# Fitting a nanobody to a helix and a strand edge

This site posed two chemical problems: covering the nonpolar side chains of a helix flanked by charges, and satisfying the backbone hydrogen-bonding groups of a neighboring strand. The target was a UspA domain-containing protein from Okeania hirsuta, possibly just one domain of it.

Target: MKNILVPTDFSDYSEYALQAAIKFARKISGQIYLYHRIHLHPDWNIFTDEEKACHPNLLKKEEEMMAEFSKVIDRNMHSGFVSTPFILLEI

Starting nanobody: QVQLVESGGGLVQAGGSLRLSCAASGITVSRYIMAWYRQDPGKQRALVARIFINGNTYYDDSVKGRFTISRDNAKNTVHLQMNSLKPEDTAVYYCNAGGFYYPENYWGQGTQVTVSS

A model of the two together, with the target as the first chain:
Amino acid sequence: MKNILVPTDFSDYSEYALQAAIKFARKISGQIYLYHRIHLHPDWNIFTDEEKACHPNLLKKEEEMMAEFSKVIDRNMHSGFVSTPFILLEI
Amino acid sequence: QVQLVESGGGLVQAGGSLRLSCAASGITVSRYIMAWYRQDPGKQRALVARIFINGNTYYDDSVKGRFTISRDNAKNTVHLQMNSLKPEDTAVYYCNAGGFYYPENYWGQGTQVTVSS
């Protein structure tokens, strides 16, 4: 199975690119990984819930991004392809 | 090693209910995007329901109001409550774990759900 990494900034143009990638992935039976680059904390992915609670502005930023991912995925679900969203954290 | 083990499938009459369970080892379900997919013979797997790390959920239109995905962090399990089952819900159901911070993707072996009229 071939993995296709698709960046998004949640804009209409990035979603057009996603739709093109879905058509390509369907042809080659590929899987799409939708990602967004965000600056949180360098250790965000290893923080405990207690440690994250010390950064409420970053929690809110992550929550808002996660809501945007959900919207993009929902609009493109008809594709039948697996889409696994993830964050690429910037150190 | 990461392992996802589905259970709770079986034969049920139309209008009945089933509760699917996915026991995870090697990962903590609260740090992964957990999902249920279904597969019909000769078709690609299709997303049924997804629960994000923050608890937000997503459902395919065909199952909204009938199916509920939930997560039990203490038991490290994910569930799919399937109510008002229809013959069209007959499929193999797979548990999936997707990485949120890294491109990881893990699958269970699947559990058969068969809904008879």

All structures and outcomes here reflect how a prediction model saw the interface; none was measured. Numbering is sequential along each chain, without an antibody scheme. Each mutant was built on and compared with the template, the best design up to that point.

## I to P at position 33, R to Y at position 50

Binder I33 in CDR1 rested on target P85, and R50 in CDR2 hydrogen-bonded to the target's S83 backbone. The mutant was predicted to bind far less tightly than the template. No reliable pose emerged, leaving the cause open.

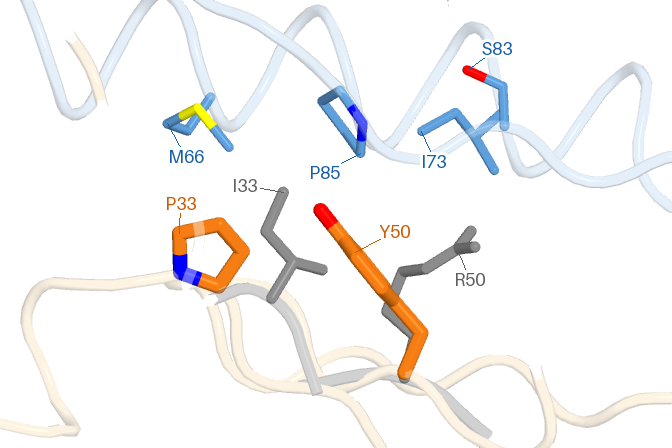
Close-up of the edits to P33 and Y50 with target M66, I73, S83 and P85, showing old side chains gray, new ones orange and target residues blue. Only one of the repeated predictions is pictured each time, with dashes for its possible hydrogen bonds; the text goes by what most predictions agree on, which may be fewer bonds.

## G to Q at position 99, P to M at position 103

In CDR3, G99 grazed target residues 84–86, and P103 lay against target Y33 and F86. Modeling suggested a large loss of affinity. The placement became uncertain; perhaps the loop needed glycine's smallness or proline's rigidity.

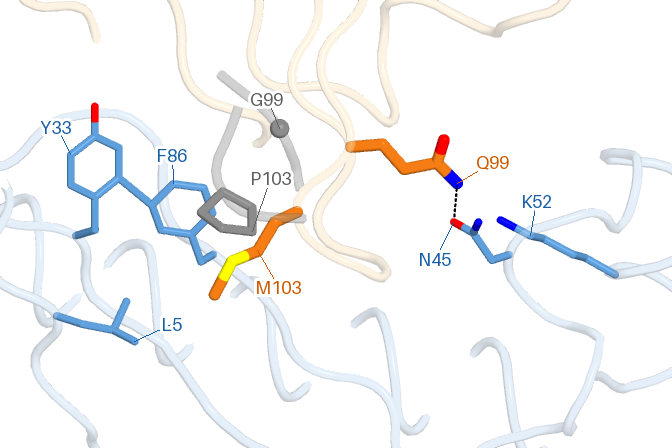
The edits to Q99 and M103, with target Y33 and F86.

## Y to Q at position 101, E to S at position 104

Binder Y101 contacted target W44, N45, I87 and L89 and hydrogen-bonded to K52 and E62; E104 only brushed target Y33 and T84. The computed expectation was weaker binding. No dependable pose remained, possibly because glutamine could not replace the ring's packing.

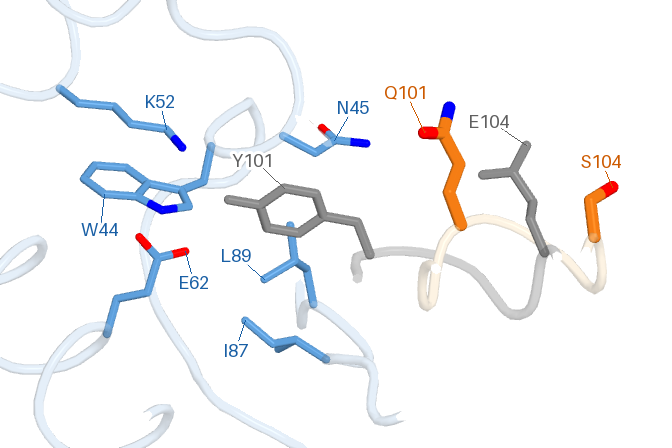
The edits to Q101 and S104 on the template's pose, with target W44, K52, E62 and I87.

## R to M at position 50, Y to F at position 59

Binder R50 bonded to the target's S83 backbone, while Y59 made no steady contact. With these edits, predicted binding strengthened, and the mutant became the template. M50 packed against target T84, F59 grazed M77, and binder Q44 gained a hydrogen bond to the target's R26 backbone. Methionine may have spared the cost of burying a charge.

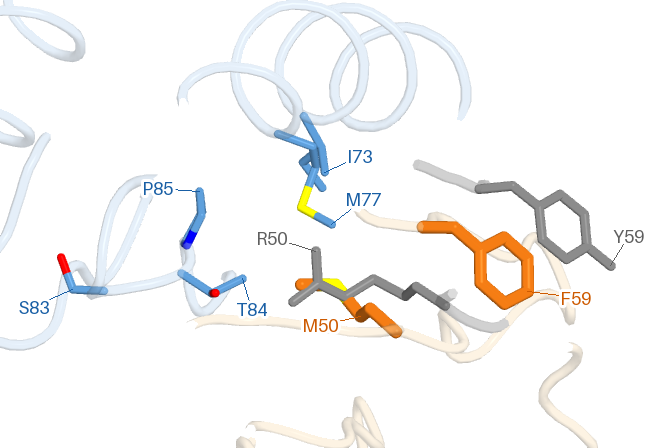
The edits to M50 and F59, with target I73, M77 and T84.

## I to L at position 53, G to S at position 99

Binder I53 leaned on target M66; G99 now had no lasting contact. The mutant was predicted to bind more tightly and replaced the template. L53 kept the M66 contact, S99 brushed target P85 and F86, and binder Q44 lost its hydrogen bond. These small differences did not explain the gain.

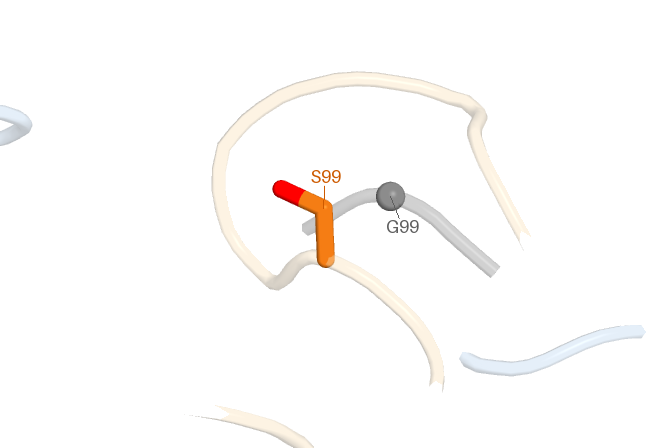
The edit to S99, with no target residue near enough to draw.

## F to T at position 52, P to V at position 103

Binder F52 covered target M66, F69 and S70, and P103 met target Y33 and F86. Modeling suggested that affinity fell sharply. The pose shifted: T52 hydrogen-bonded to target D74 and touched M77, while V103 kept only Y33. Threonine was probably too small to cover the original patch.

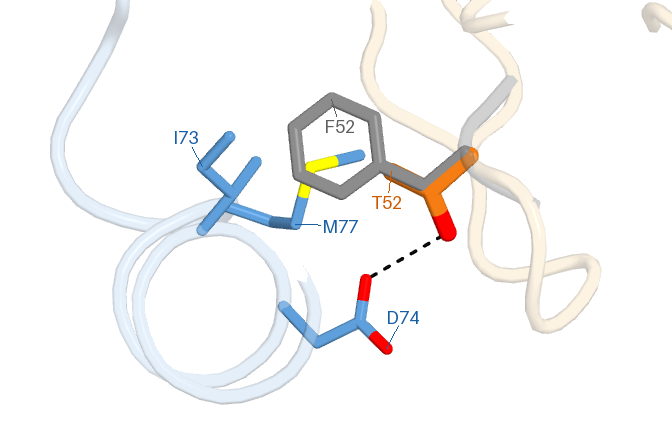
The edit to T52 in the new pose, old binder overlaid, with target I73, D74 and M77.

## L to N at position 53, G to N at position 98

Binder L53 rested on target M66, and G98 skimmed T84. The forecast was much weaker binding. N53 still touched M66 and N98 reached target I87, but binder F100 lost I87 and P103 lost F86. The added side chain may have displaced CDR3 along the strand.

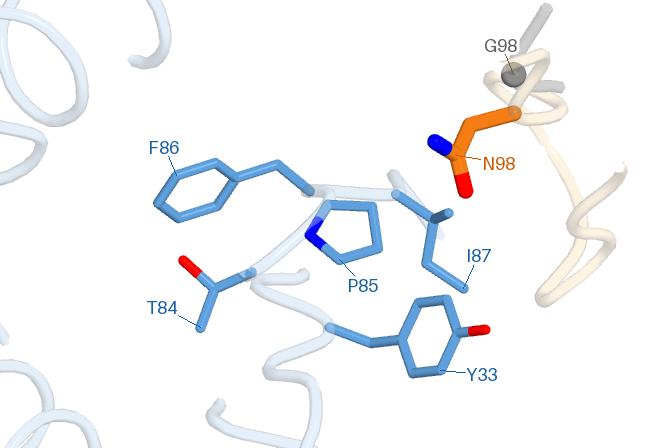
The edit to N98, with target T84, F86 and I87.

## N to G at position 54, S to T at position 99

Binder N54 lay on target M66; S99 lightly touched P85 and F86. After these edits, modeled binding weakened greatly. The binder shifted, with G54 merely grazing target S70 and T99 grazing P85. Uncovering M66 may have contributed.

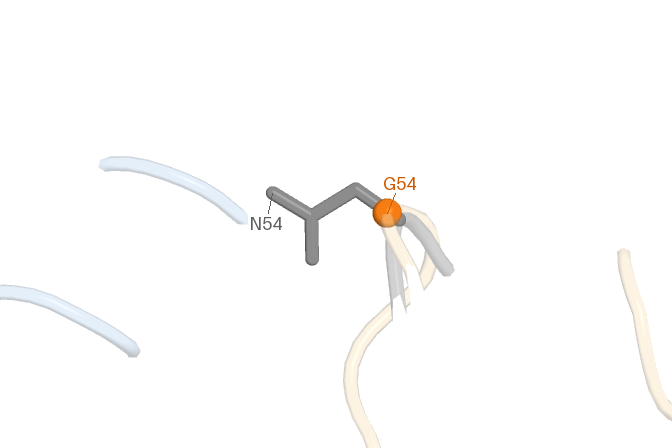
The edit to G54 in the new pose, old binder overlaid, with no target residue near enough to draw.

## F to Y at position 59, N to A at position 96

Binder F59 and N96 made glancing contacts with target M77 and T84, respectively. The mutant was predicted to bind less tightly. Neither new residue held a contact, and the pose moved, with binder R31 trading its hydrogen bond to the target's F47 backbone for a salt bridge to E63. Such peripheral residues may have mattered indirectly.

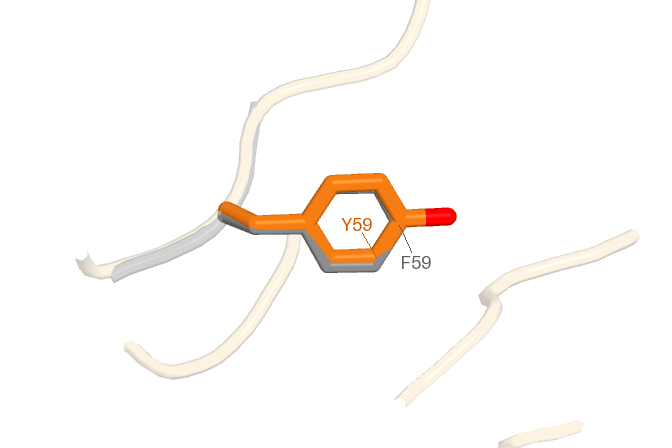
The edit to Y59 in the new pose, old binder overlaid, with no target residue near enough to draw.

## N to K at position 54, P to L at position 103

Binder N54 touched target M66, and P103 sat against target Y33 and F86. Modeling suggested a steep drop in affinity. No convincing pose was found. As in the other proline replacements, the loop may have lost a useful constraint, though a second edit always accompanied them.

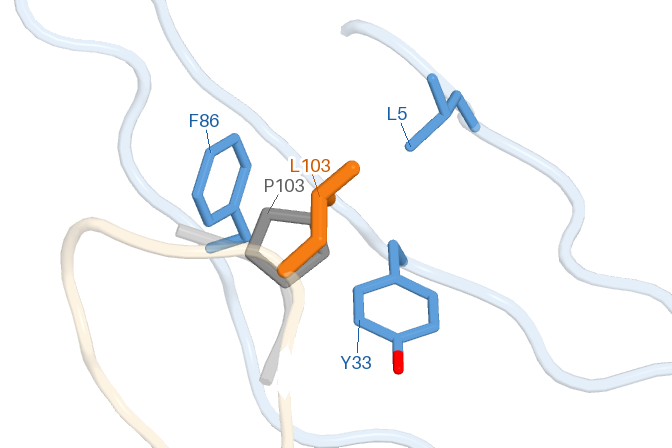
The edit to L103, with target L5, Y33 and F86.

## L to Y at position 53, N to W at position 54

Both original CDR2 residues packed against target M66. Binding was expected to be far weaker. The model could not place the binder confidently; two adjacent large rings may have crowded the helix.

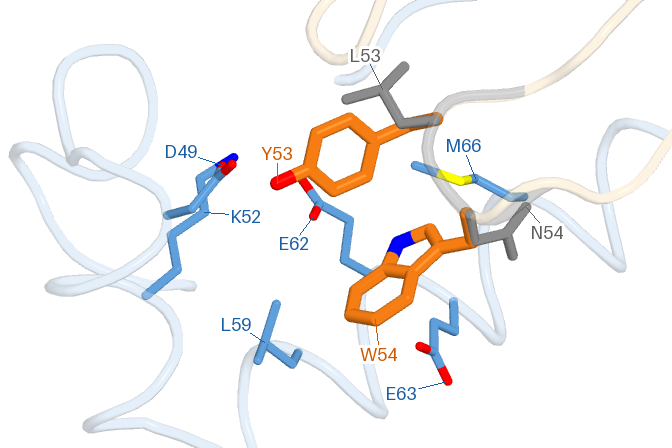
The edits to Y53 and W54 on the template's pose, with target E62, E63 and M66.

## G to I at position 98, F to M at position 100

Binder G98 skimmed target T84. F100 contacted target E62, M66, F69, F86 and I87, also pairing with I87 through a backbone hydrogen bond. With these edits, computed binding weakened severely. The pose was unresolved, perhaps through crowding at 98 or loss of the ring bridging helix and strand.

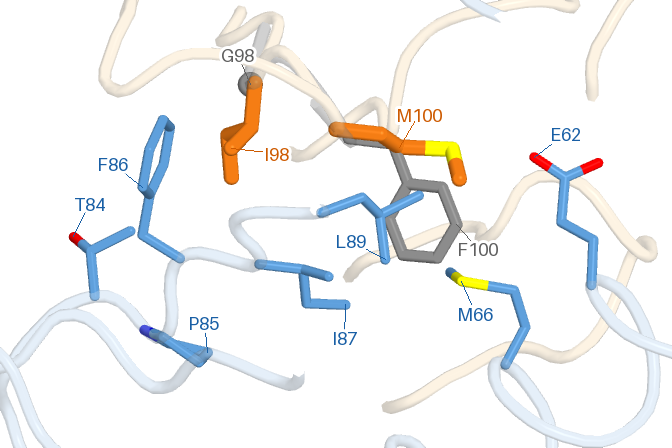
The edits to I98 and M100, with target M66, T84, F86 and I87.

## Y to F at position 58, Y to R at position 101

Binder Y58 lay across target I73, D74 and M77, while Y101 combined packing with hydrogen bonds to target K52 and E62. The mutant was predicted to bind far less tightly. It had no trustworthy pose; arginine plausibly fitted the tyrosine's niche poorly.

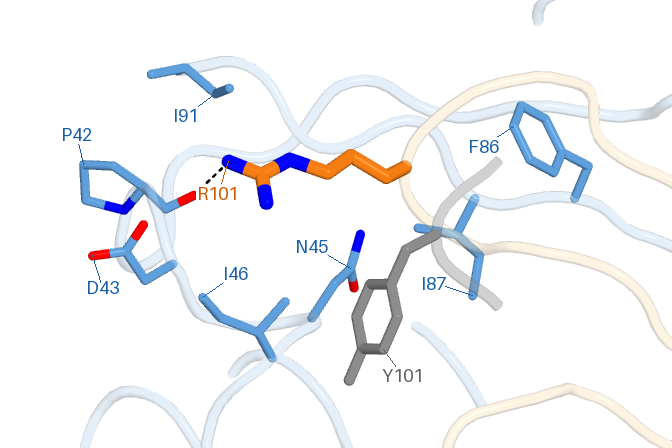
The edit to R101, with target N45, I46, F86 and I87.

## F to Y at position 52, Y to R at position 101

Binder F52 covered target M66, F69 and S70, and Y101 nestled among W44, N45, I87 and L89. Modeling suggested much lower affinity. Again no pose was secure. The shared arginine was the likelier cause, although neither mutant isolated it.

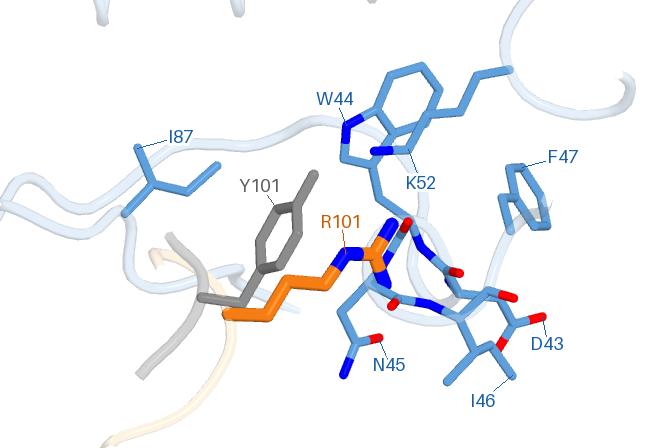
The edit to R101 on the template's pose, with target W44, N45, K52 and I87.

## Y to I at position 58, Y to A at position 102

Binder Y58 contacted target I73, D74 and M77; Y102 by now only grazed F86 and I87. Binding was expected to be far stronger, and this mutant became the template. I58 packed against target S70, I73 and D74, A102 kept the light contacts, and binder M50 lost I73. Isoleucine may have fitted the helix more snugly, or alanine may have relieved crowding.

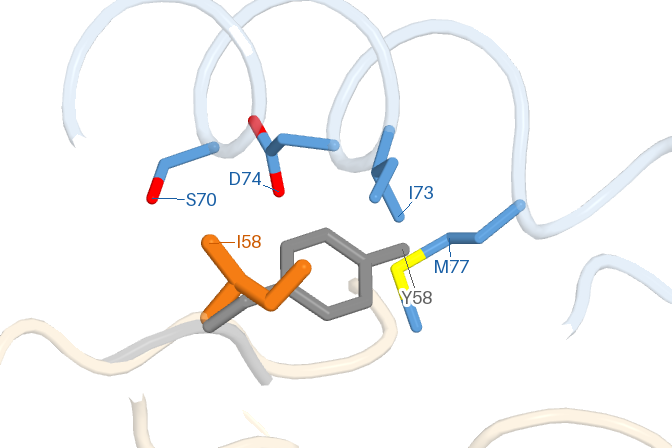
The edit to I58, with target S70, I73, D74 and M77.

## M to Y at position 50, F to T at position 52

Binder M50 lay on target T84 and P85, and F52 spanned M66, F69, S70 and P85. After these edits, predicted binding weakened greatly. Y50 hydrogen-bonded to target S70 and touched I73 and P85, but T52 retained only M66. The new bond apparently could not repay the lost aromatic packing.

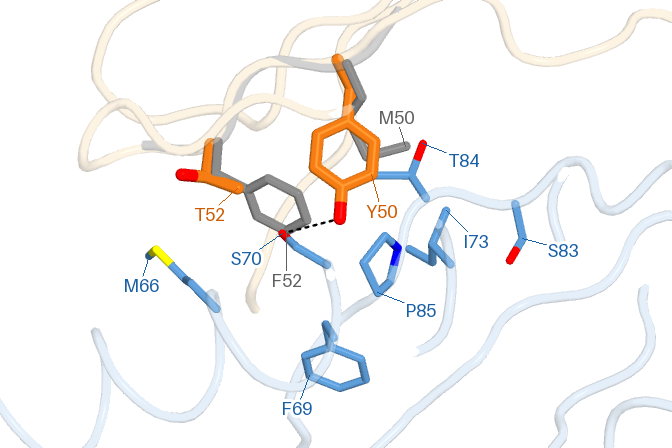
The edits to Y50 and T52, with target M66, F69, S70, I73 and P85.

## A to R at position 35, Y to P at position 101

Binder A35 brushed target T84; Y101 packed around I87 and bonded to target K52 and E62. The mutant was predicted to bind far less tightly. No credible pose survived. Proline lacked tyrosine's reach and hydroxyl, and arginine may have been too bulky.

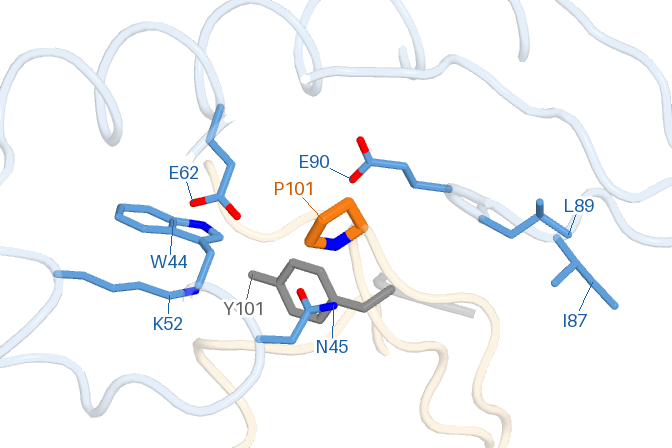
The edit to P101, with target W44, K52, E62 and I87.

## The final template

The best design carried M50, L53, I58, F59, S99 and A102. It had a confidently modeled interface and was predicted to bind far better than the start.

Final nanobody: QVQLVESGGGLVQAGGSLRLSCAASGITVSRYIMAWYRQDPGKQRALVAMIFLNGNTIFDDSVKGRFTISRDNAKNTVHLQMNSLKPEDTAVYYCNAGSFYAPENYWGQGTQVTVSS

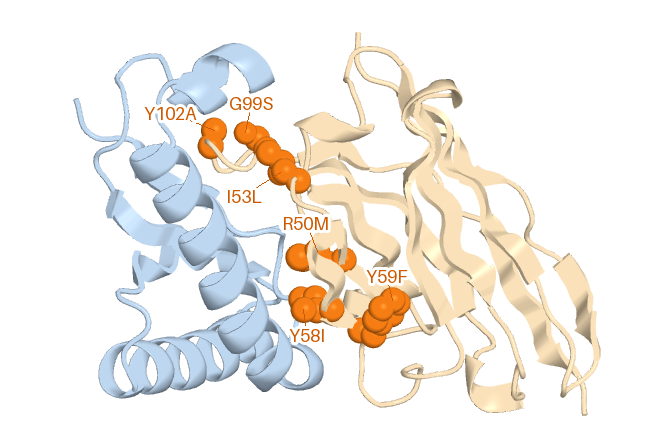
The final complex, with the target pale blue, the binder pale orange and changed side chains as orange spheres.

## What this target wants

The predictions favored an aromatic core in the binder: F52 over target M66 and F69, F100 bridging the helix and the strand at I87, and Y101 packing while hydrogen-bonding to target K52 and E62. Rigid P103 suited target Y33 and F86. Around this core, they favored aliphatic residues: M50 on target T84 and P85, L53 on M66, and I58 on I73. They also favored small residues at binder positions 98, 99 and 102, and keeping N54.

Replacing the core residues or adding bulk at 53, 54 or 98 accompanied predicted losses, and new hydrogen bonds did not make up for lost packing. Because edits always came in pairs, each single-position preference remained an inference.